# Side-chain requirements of a nanobody against Streptomyces stage V sporulation protein S

The target is stage V sporulation protein S from Streptomyces, possibly a single domain of it: MGTDNGNEKVFRVGTNTPTKELGSAIAHAIYDGKDVVIRAVGHGAIGQAGKGIAVAEGHAAKQAVRLKTNFGFFTTTMPDKKEVSGLLMRVGRD

The starting binder is a 125-residue nanobody: QVQLVESGGGSVQAGGSLRLSCAASGSTFLIYVMGWFRQAPGKEREGVAALDTDDGSTYYADSVKGRFTVSLDNAKNTVYLQMNSLKPEDTALYYCAAETNFSDEELPPGKYDYWGQGTQVTVSA

Predicted starting complex, target first:
């Protein structure tokens, strides 16, 4: 057991997350067999996540690997104690 | 990969102050939480303070609230621990740590995957 508890790599993506480095980190986690989870709140962060995933696709293509992304929602509490919703993106091999 | 280097430890009399520094290098965009931990001889390592690198939220152990302040200098990728009103029971080896696999837990040490070498703080009565 432990695959779900110890096998996830969770990225928290923000508006300023560097997309090239994010893409490399995503691809590396995929190569390591991790279950990649990306959390992003708001349009800016979601855009950076999408760009990062696109960069990871480019890396994966060099290894003849295709990726797929499944989208969901999550809820978290901001520092002002208000609940907000964000996108949860699970990236894996196609 | 992330590397963390602490500095600023030393000896001080009770009531004194010290400021610890932790310089982060490498893939620093992966650091979601910076934490300070300490371990006294014969005791378990315990969380002291933590800072969320995105929104600047801070978290403190009850034993240090009001005396210790954690802060971040983004330009230098350096987190600080300002320790005021020091007591002999604050004597310990202090470690900086980074959480790069995001979680909602800030003080438990099991969620931190990169650690510094530690810097000694000794507070004499």
């Amino acid at each position: 057991m432990g695959t779900d508890n110890g096998n996830e790599k969770v990225f928290r993506v923000g508006t300023n997350t560097p997309t090239k480095e994010l893409g490399s980190a995503i691809a590396h986690a995929i190569y390591d067999g991790k279950d990649v989870v990306i959390r992003a709140v708001g349009h800016g962060a979601i855009g950076q996540a999408g760009k990062g995933i696109a960069v990871a696709e480019g890396h994966a293509a060099k290894q003849a690997v295709r990726l797929k992304t499944n989208f969901g929602f999550f809820t978290t509490t901001m520092p002002d104690k208000k609940e907000v919703s964000g996108l949860l993106m699970r990236v894996g091999r196609d | 990969q992330v590397q963390l280097v602490e500095s600023g430890g030393g000896s001080v009399q009770a009531g004194g102050s010290l400021r610890l520094s932790c310089a982060a290098s490498g893939s620093t965009f992966l650091i979601y939480v910076m934490g300070w931990f300490r371990q006294a001889p014969g005791k378990e390592r315990e969380g002291v303070a933590a800072l969320d690198t995105d929104d600047g939220s801070t978290y403190y152990a009850d034993s240090v609230k009001g005396r210790f302040t954690v802060s971040l200098d983004n330009a230098k990728n350096t987190v600080y621990l300002q320790m005021n009103s020091l007591k002999p029971e604050d004597t310990a080896l202090y470690y900086c740590a980074a959480e790069t696999n995001f979680s909602d837990e800030e003080l438990p040490p099991g969620k931190y995957d990169y650690w510094g070498q530690g810097t000694q703080v000794t507070v004499s009565a």

The site comprises a target strand running from Glu8 to Arg12, the nearby Arg39, a patch around Pro18, Glu21 and Leu22, and loop residues at the N-terminus and Pro79. Numbering is sequential along each chain and follows no antibody scheme. All structures and binding effects described here are computed predictions, not measurements. Each mutant is built on and compared with the reference, the best design up to that point.

## 1. T53Q+D104S

This mutant is predicted to bind far worse than the starting design. Thr53 in CDR2 only grazes target Arg12, whereas Asp104 in CDR3 forms a salt bridge with target Arg39. Serine cannot keep that charge pairing, but the mutant has no reliable modeled pose, and the two effects cannot be separated.

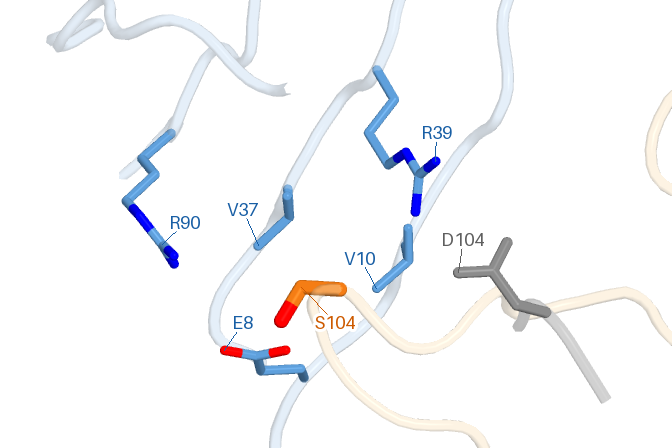
D104S overlaid on the reference pose near target Val10 and Arg39, with the old side chain gray, the new one orange and target residues blue. Only one of the repeated predictions is pictured each time, with dashes for its possible hydrogen bonds; only those that persist from model to model count as bonds in the text.

## 2. N101L

N101L is predicted to impair binding. In the reference, Asn101 of CDR3 rests against target Lys9 and hydrogen-bonds to the backbone of Glu8 and Val10. Leucine is similar in size but has no amide, so it probably leaves those backbone groups without a partner.

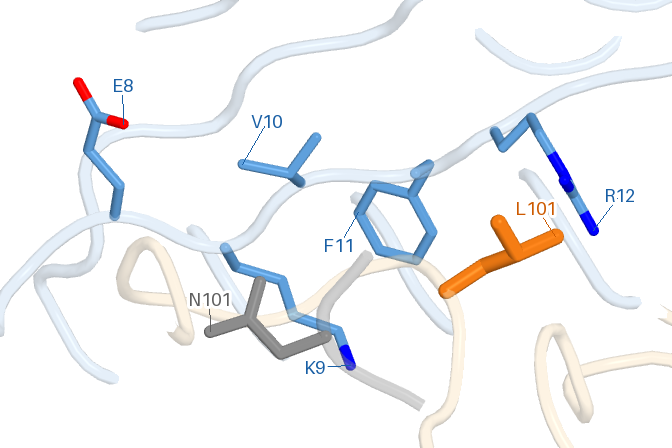
N101L overlaid on the reference pose beside target Glu8, Lys9 and Val10.

## 3. Y32E+T100R

The predicted effect of Y32E+T100R is negative. Tyr32 in CDR1 lies against target Phe11 and Arg12 and hydrogen-bonds with the latter, while the backbone of Thr100 in CDR3 bonds to target Lys9. The mutant cannot be placed with confidence; losing the ring or bringing arginine near a lysine could each contribute.

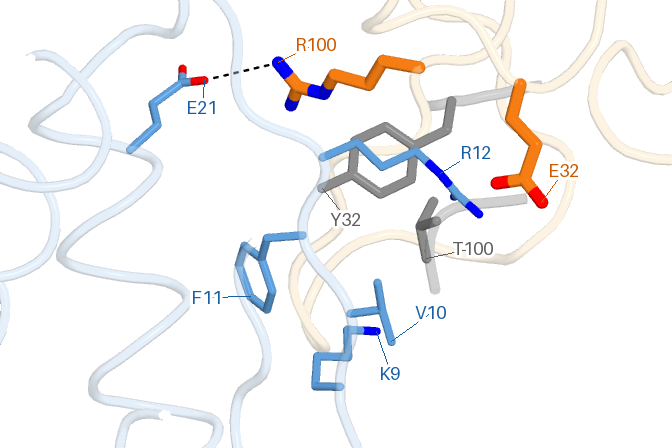
Y32E+T100R with target Lys9, Phe11 and Arg12.

## 4. N101R+D104N

Together these mutations give a large predicted loss. They replace both the amide that bonds to the target strand and the charge that pairs with target Arg39. Arginine may be too long to reproduce the bonds of Asn101, although this pair alone cannot establish the cause.

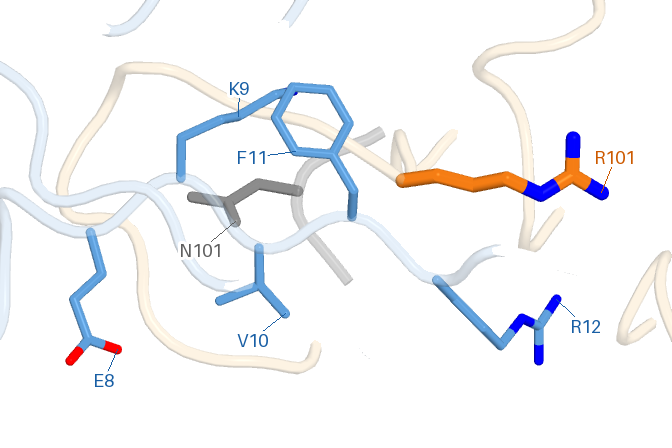
N101R superimposed on the reference pose along target Glu8 to Arg12.

## 5. D52Q

D52Q is predicted to be severely damaging. Asp52 in CDR2 forms a salt bridge with target Arg12, and glutamine is both neutral and longer. No dependable pose remains, which suggests that this charge pair helps to anchor the nanobody.

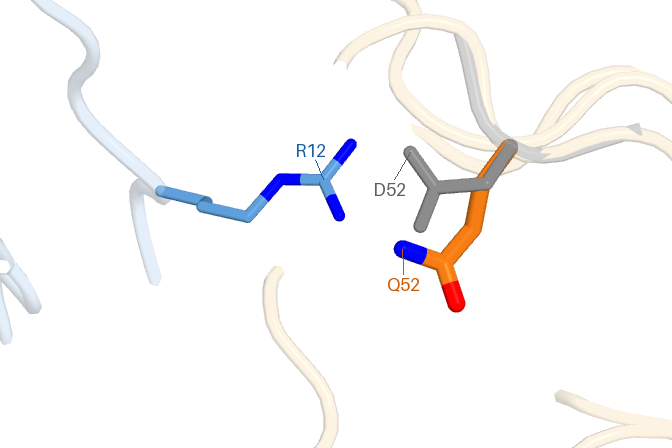
D52Q overlaid on the reference pose next to target Arg12.

## 6. D54E+F102E

D54E+F102E is predicted to impair binding greatly. Asp54 in CDR2 has only marginal contact with target Arg12. Phe102 in CDR3 pairs its backbone with target Val10 and sets its ring against Val10, Arg12 and Arg39. Glutamate might seem suited to two arginines, but it lacks the ring's broad nonpolar face. That is a plausible cause, though D54E may contribute.

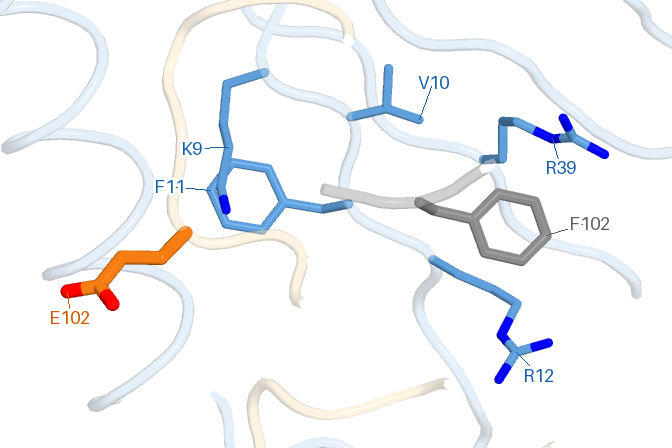
F102E placed on the reference pose among target Val10, Arg12 and Arg39.

## 7. D104N

D104N is predicted to be tolerated, with essentially no change, and is not carried forward. The salt bridge to target Arg39 disappears, and Asn104 makes no persistent contact in its place. The bridge therefore seems dispensable, which points to N101R in mutant 4. Mutant 1 remains ambiguous, since serine is not tested alone.

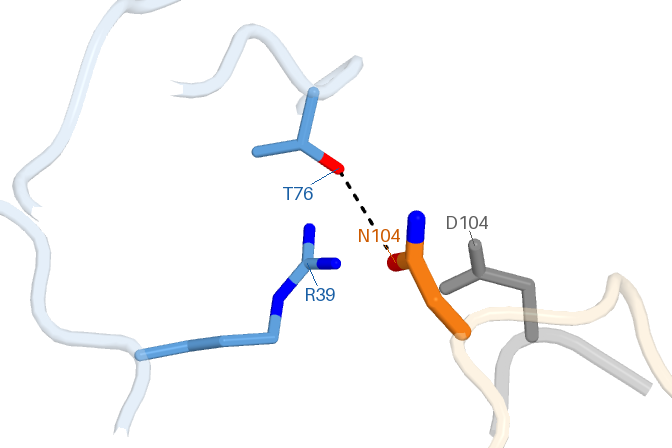
D104N with target Arg39 and Thr76.

## 8. Y32I+T100E

A large predicted loss follows from Y32I+T100E. Glutamate could in principle complement target Lys9, yet no convincing complex emerges. Isoleucine lacks the ring and hydroxyl that Tyr32 presents to target Phe11 and Arg12. As in mutant 3, either position could be responsible.

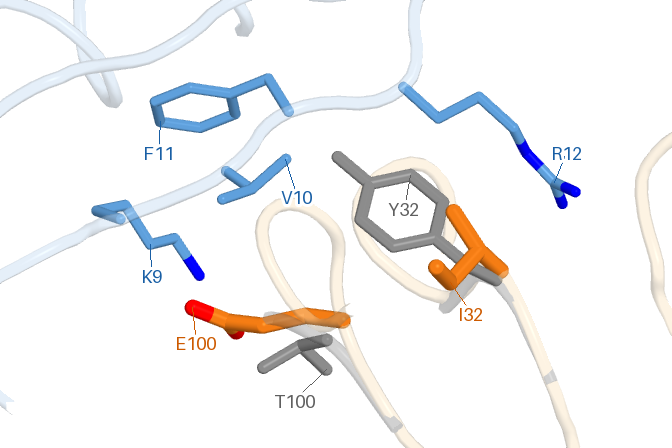
Y32I+T100E overlaid on the reference pose along target Lys9 to Arg12.

## 9. F102M

The F102M mutant is predicted to bind much worse. Methionine is hydrophobic but flexible, and its new contacts cannot be reliably modeled. Hydrophobicity alone appears insufficient for the surface formed by target Val10, Arg12 and Arg39.

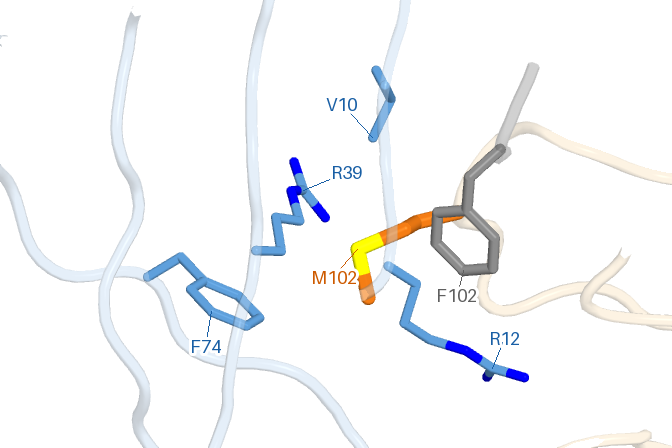
F102M with target Val10, Arg12, Arg39 and Phe74.

## 10. F102L

For F102L the predicted effect is also negative, though less severe. Branched leucine again gives an uncertain pose. The site may prefer a flat aromatic ring, which can cover target Val10 while lying against the arginines.

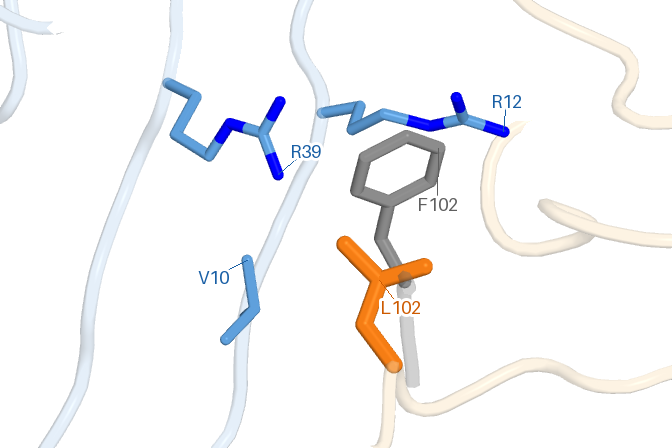
F102L beside target Val10, Arg12 and Arg39.

## 11. E99Q+F102Y

E99Q+F102Y is predicted to improve binding and becomes the reference. Tyr102 preserves the contacts of phenylalanine, consistent with an aromatic preference, while CDR3 position 99 has no lasting target contact before or after. Binder Asn101 gains packing and hydrogen bonds with target Asn5. A small loop adjustment may underlie the gain, but neither mutation can be credited individually.

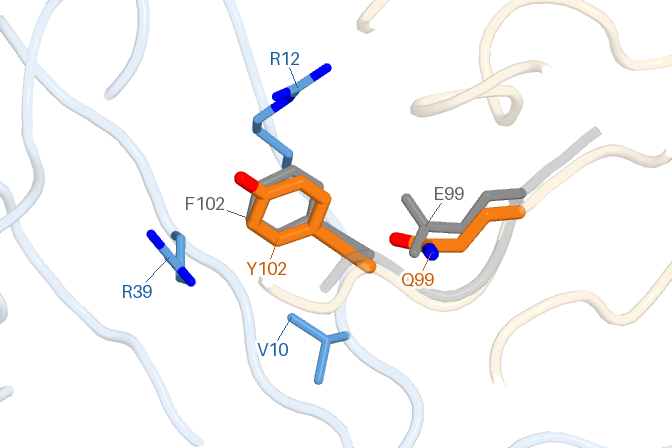
E99Q+F102Y with target Val10, Arg12 and Arg39.

## 12. F29M+D113Y

Against the new reference, F29M+D113Y is predicted to be highly damaging. Phe29 in CDR1 covers target Pro18, Glu21 and Leu22, and Asp113 in CDR3 sits against target Thr3. The mutant's placement is unresolved. Methionine may fit its patch poorly, or tyrosine may crowd the target's N-terminus.

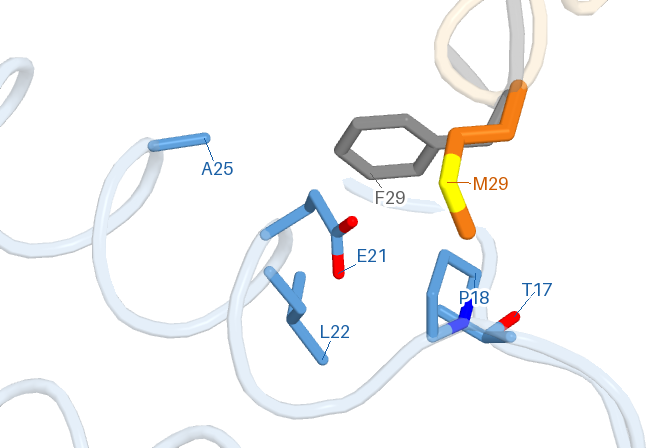
F29M superimposed on the reference pose near target Pro18, Glu21 and Leu22.

## 13. Y32L+D55F

The predicted effect of this pair is strongly negative. Leucine removes the Tyr32 ring from target Phe11 and Arg12, while phenylalanine adds bulk where Asp55 of CDR2 meets target Pro79. Every replacement of Tyr32 thus accompanies a predicted loss, although always alongside another mutation.

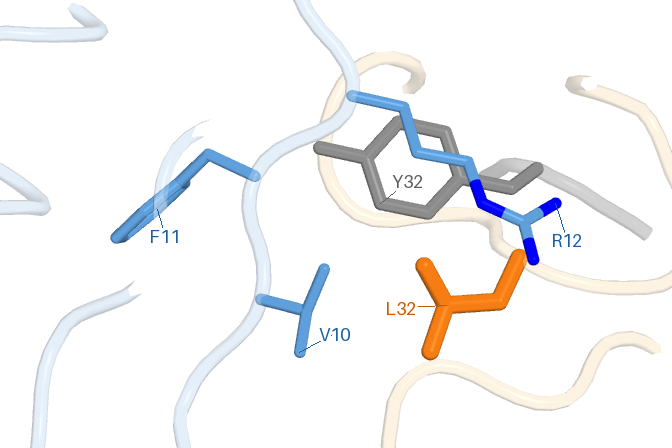
Y32L with target Val10, Phe11 and Arg12.

## 14. Y112W

Y112W brings a large predicted loss. Tyr112 in CDR3 merely brushes target Met1, Gly2 and Thr3, so its contacts do not explain the result. The larger indole might disturb the conformation of CDR3 itself.

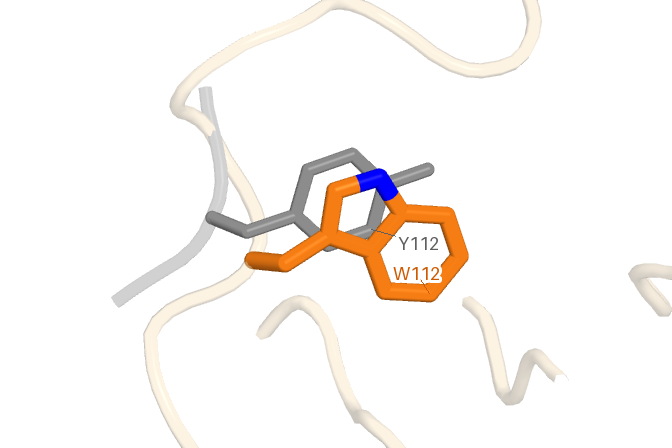
Y112W, with no target residue near enough to be shown.

## 15. N101L

Repeated on the E99Q+F102Y background, N101L is predicted to bind far worse. Asn101 here hydrogen-bonds to target Thr3 and Asn5 as well as the backbone of Glu8 and Val10. This wider polar network may explain why leucine costs more than in mutant 2.

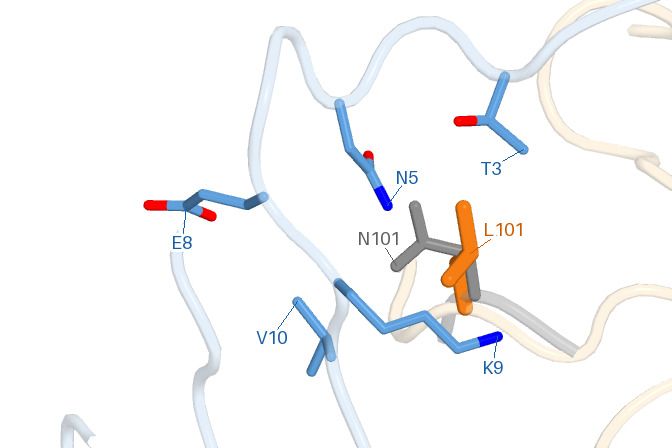
N101L overlaid on the reference pose near target Thr3, Asn5, Glu8 and Val10.

## 16. S57R+G110S

S57R+G110S is predicted to be advantageous, and both mutations join the reference. In CDR2, Ser57 has no regular target contact, whereas Arg57 just reaches target Thr77, Met78 and Pro79. In CDR3, Ser110 retains glycine's backbone hydrogen bond with target Asp4 and adds packing against it. Either addition could extend the interface without disturbing its center.

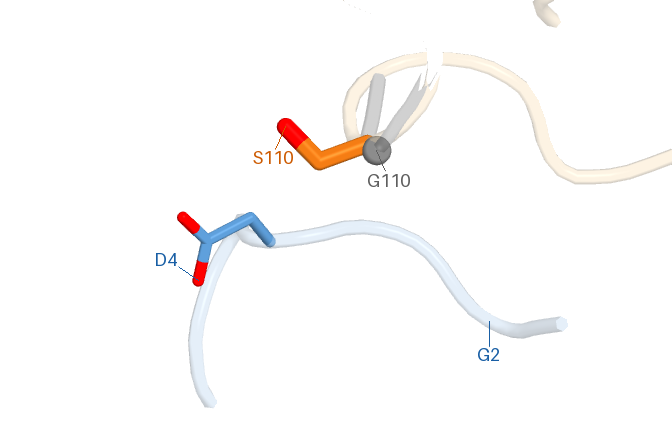
G110S beside target Gly2 and Asp4.

## 17. F29K

F29K yields a predicted gain and is retained. Lys29 keeps the contact with target Pro18 but gives up Glu21 and Leu22. Binder Leu30 shifts from target Phe11 to Glu21, and binder Asp104 loses its bridge to target Arg39. These contacts do not readily explain the gain. Lysine may suit the negative charge of nearby target Glu21, although no salt bridge appears.

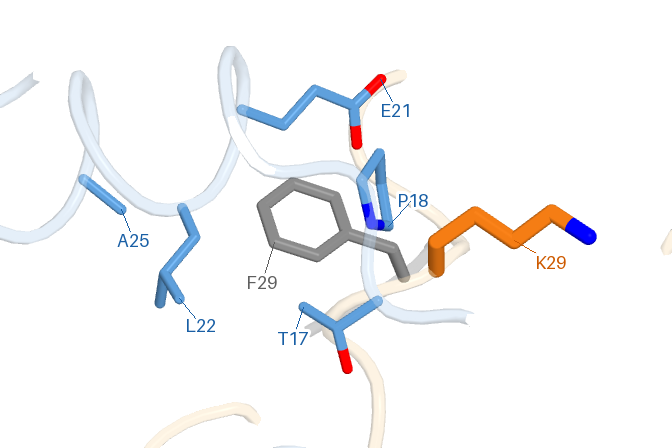
F29K with target Pro18, Glu21 and Leu22.

## The resulting design and the preferences of the site

The best design carries F29K+S57R+E99Q+F102Y+G110S: QVQLVESGGGSVQAGGSLRLSCAASGSTKLIYVMGWFRQAPGKEREGVAALDTDDGRTYYADSVKGRFTVSLDNAKNTVYLQMNSLKPEDTALYYCAAQTNYSDEELPPSKYDYWGQGTQVTVSA

It is predicted to bind far better than the starting nanobody, with moderate confidence in the modeled interface.

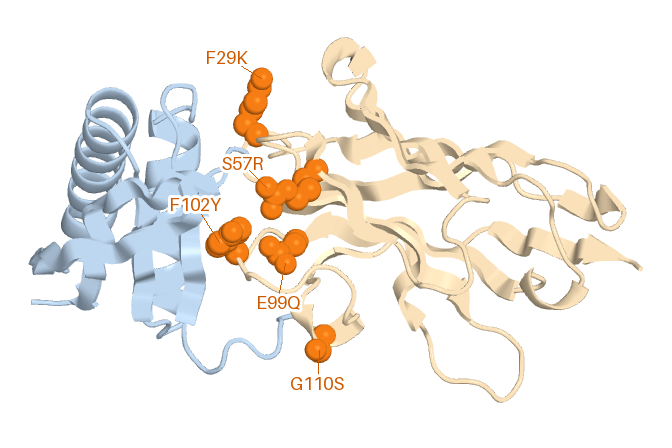
The final complex, with the target pale blue, the binder pale orange and side chains that differ from the start shown as orange spheres.

The predictions favor a binder that closely complements the target strand from Glu8 to Arg12. Single mutations give the firmest evidence, supporting a short acid at binder position 52, a compact hydrogen-bonding amide at 101 and an aromatic ring at 102. Tyr32 and Thr100 also appear worth keeping, though only paired mutations test them.

Around this core, binder Ser110, Lys111 and Asp113 engage the target's N-terminus, with Lys111 forming a salt bridge to target Asp4. Lysine is favored over phenylalanine at binder position 29, and the charge at 104 appears optional. The predictions argue against glutamine at 52, leucine and probably arginine at 101, nonaromatic side chains at 102, and tryptophan at 112.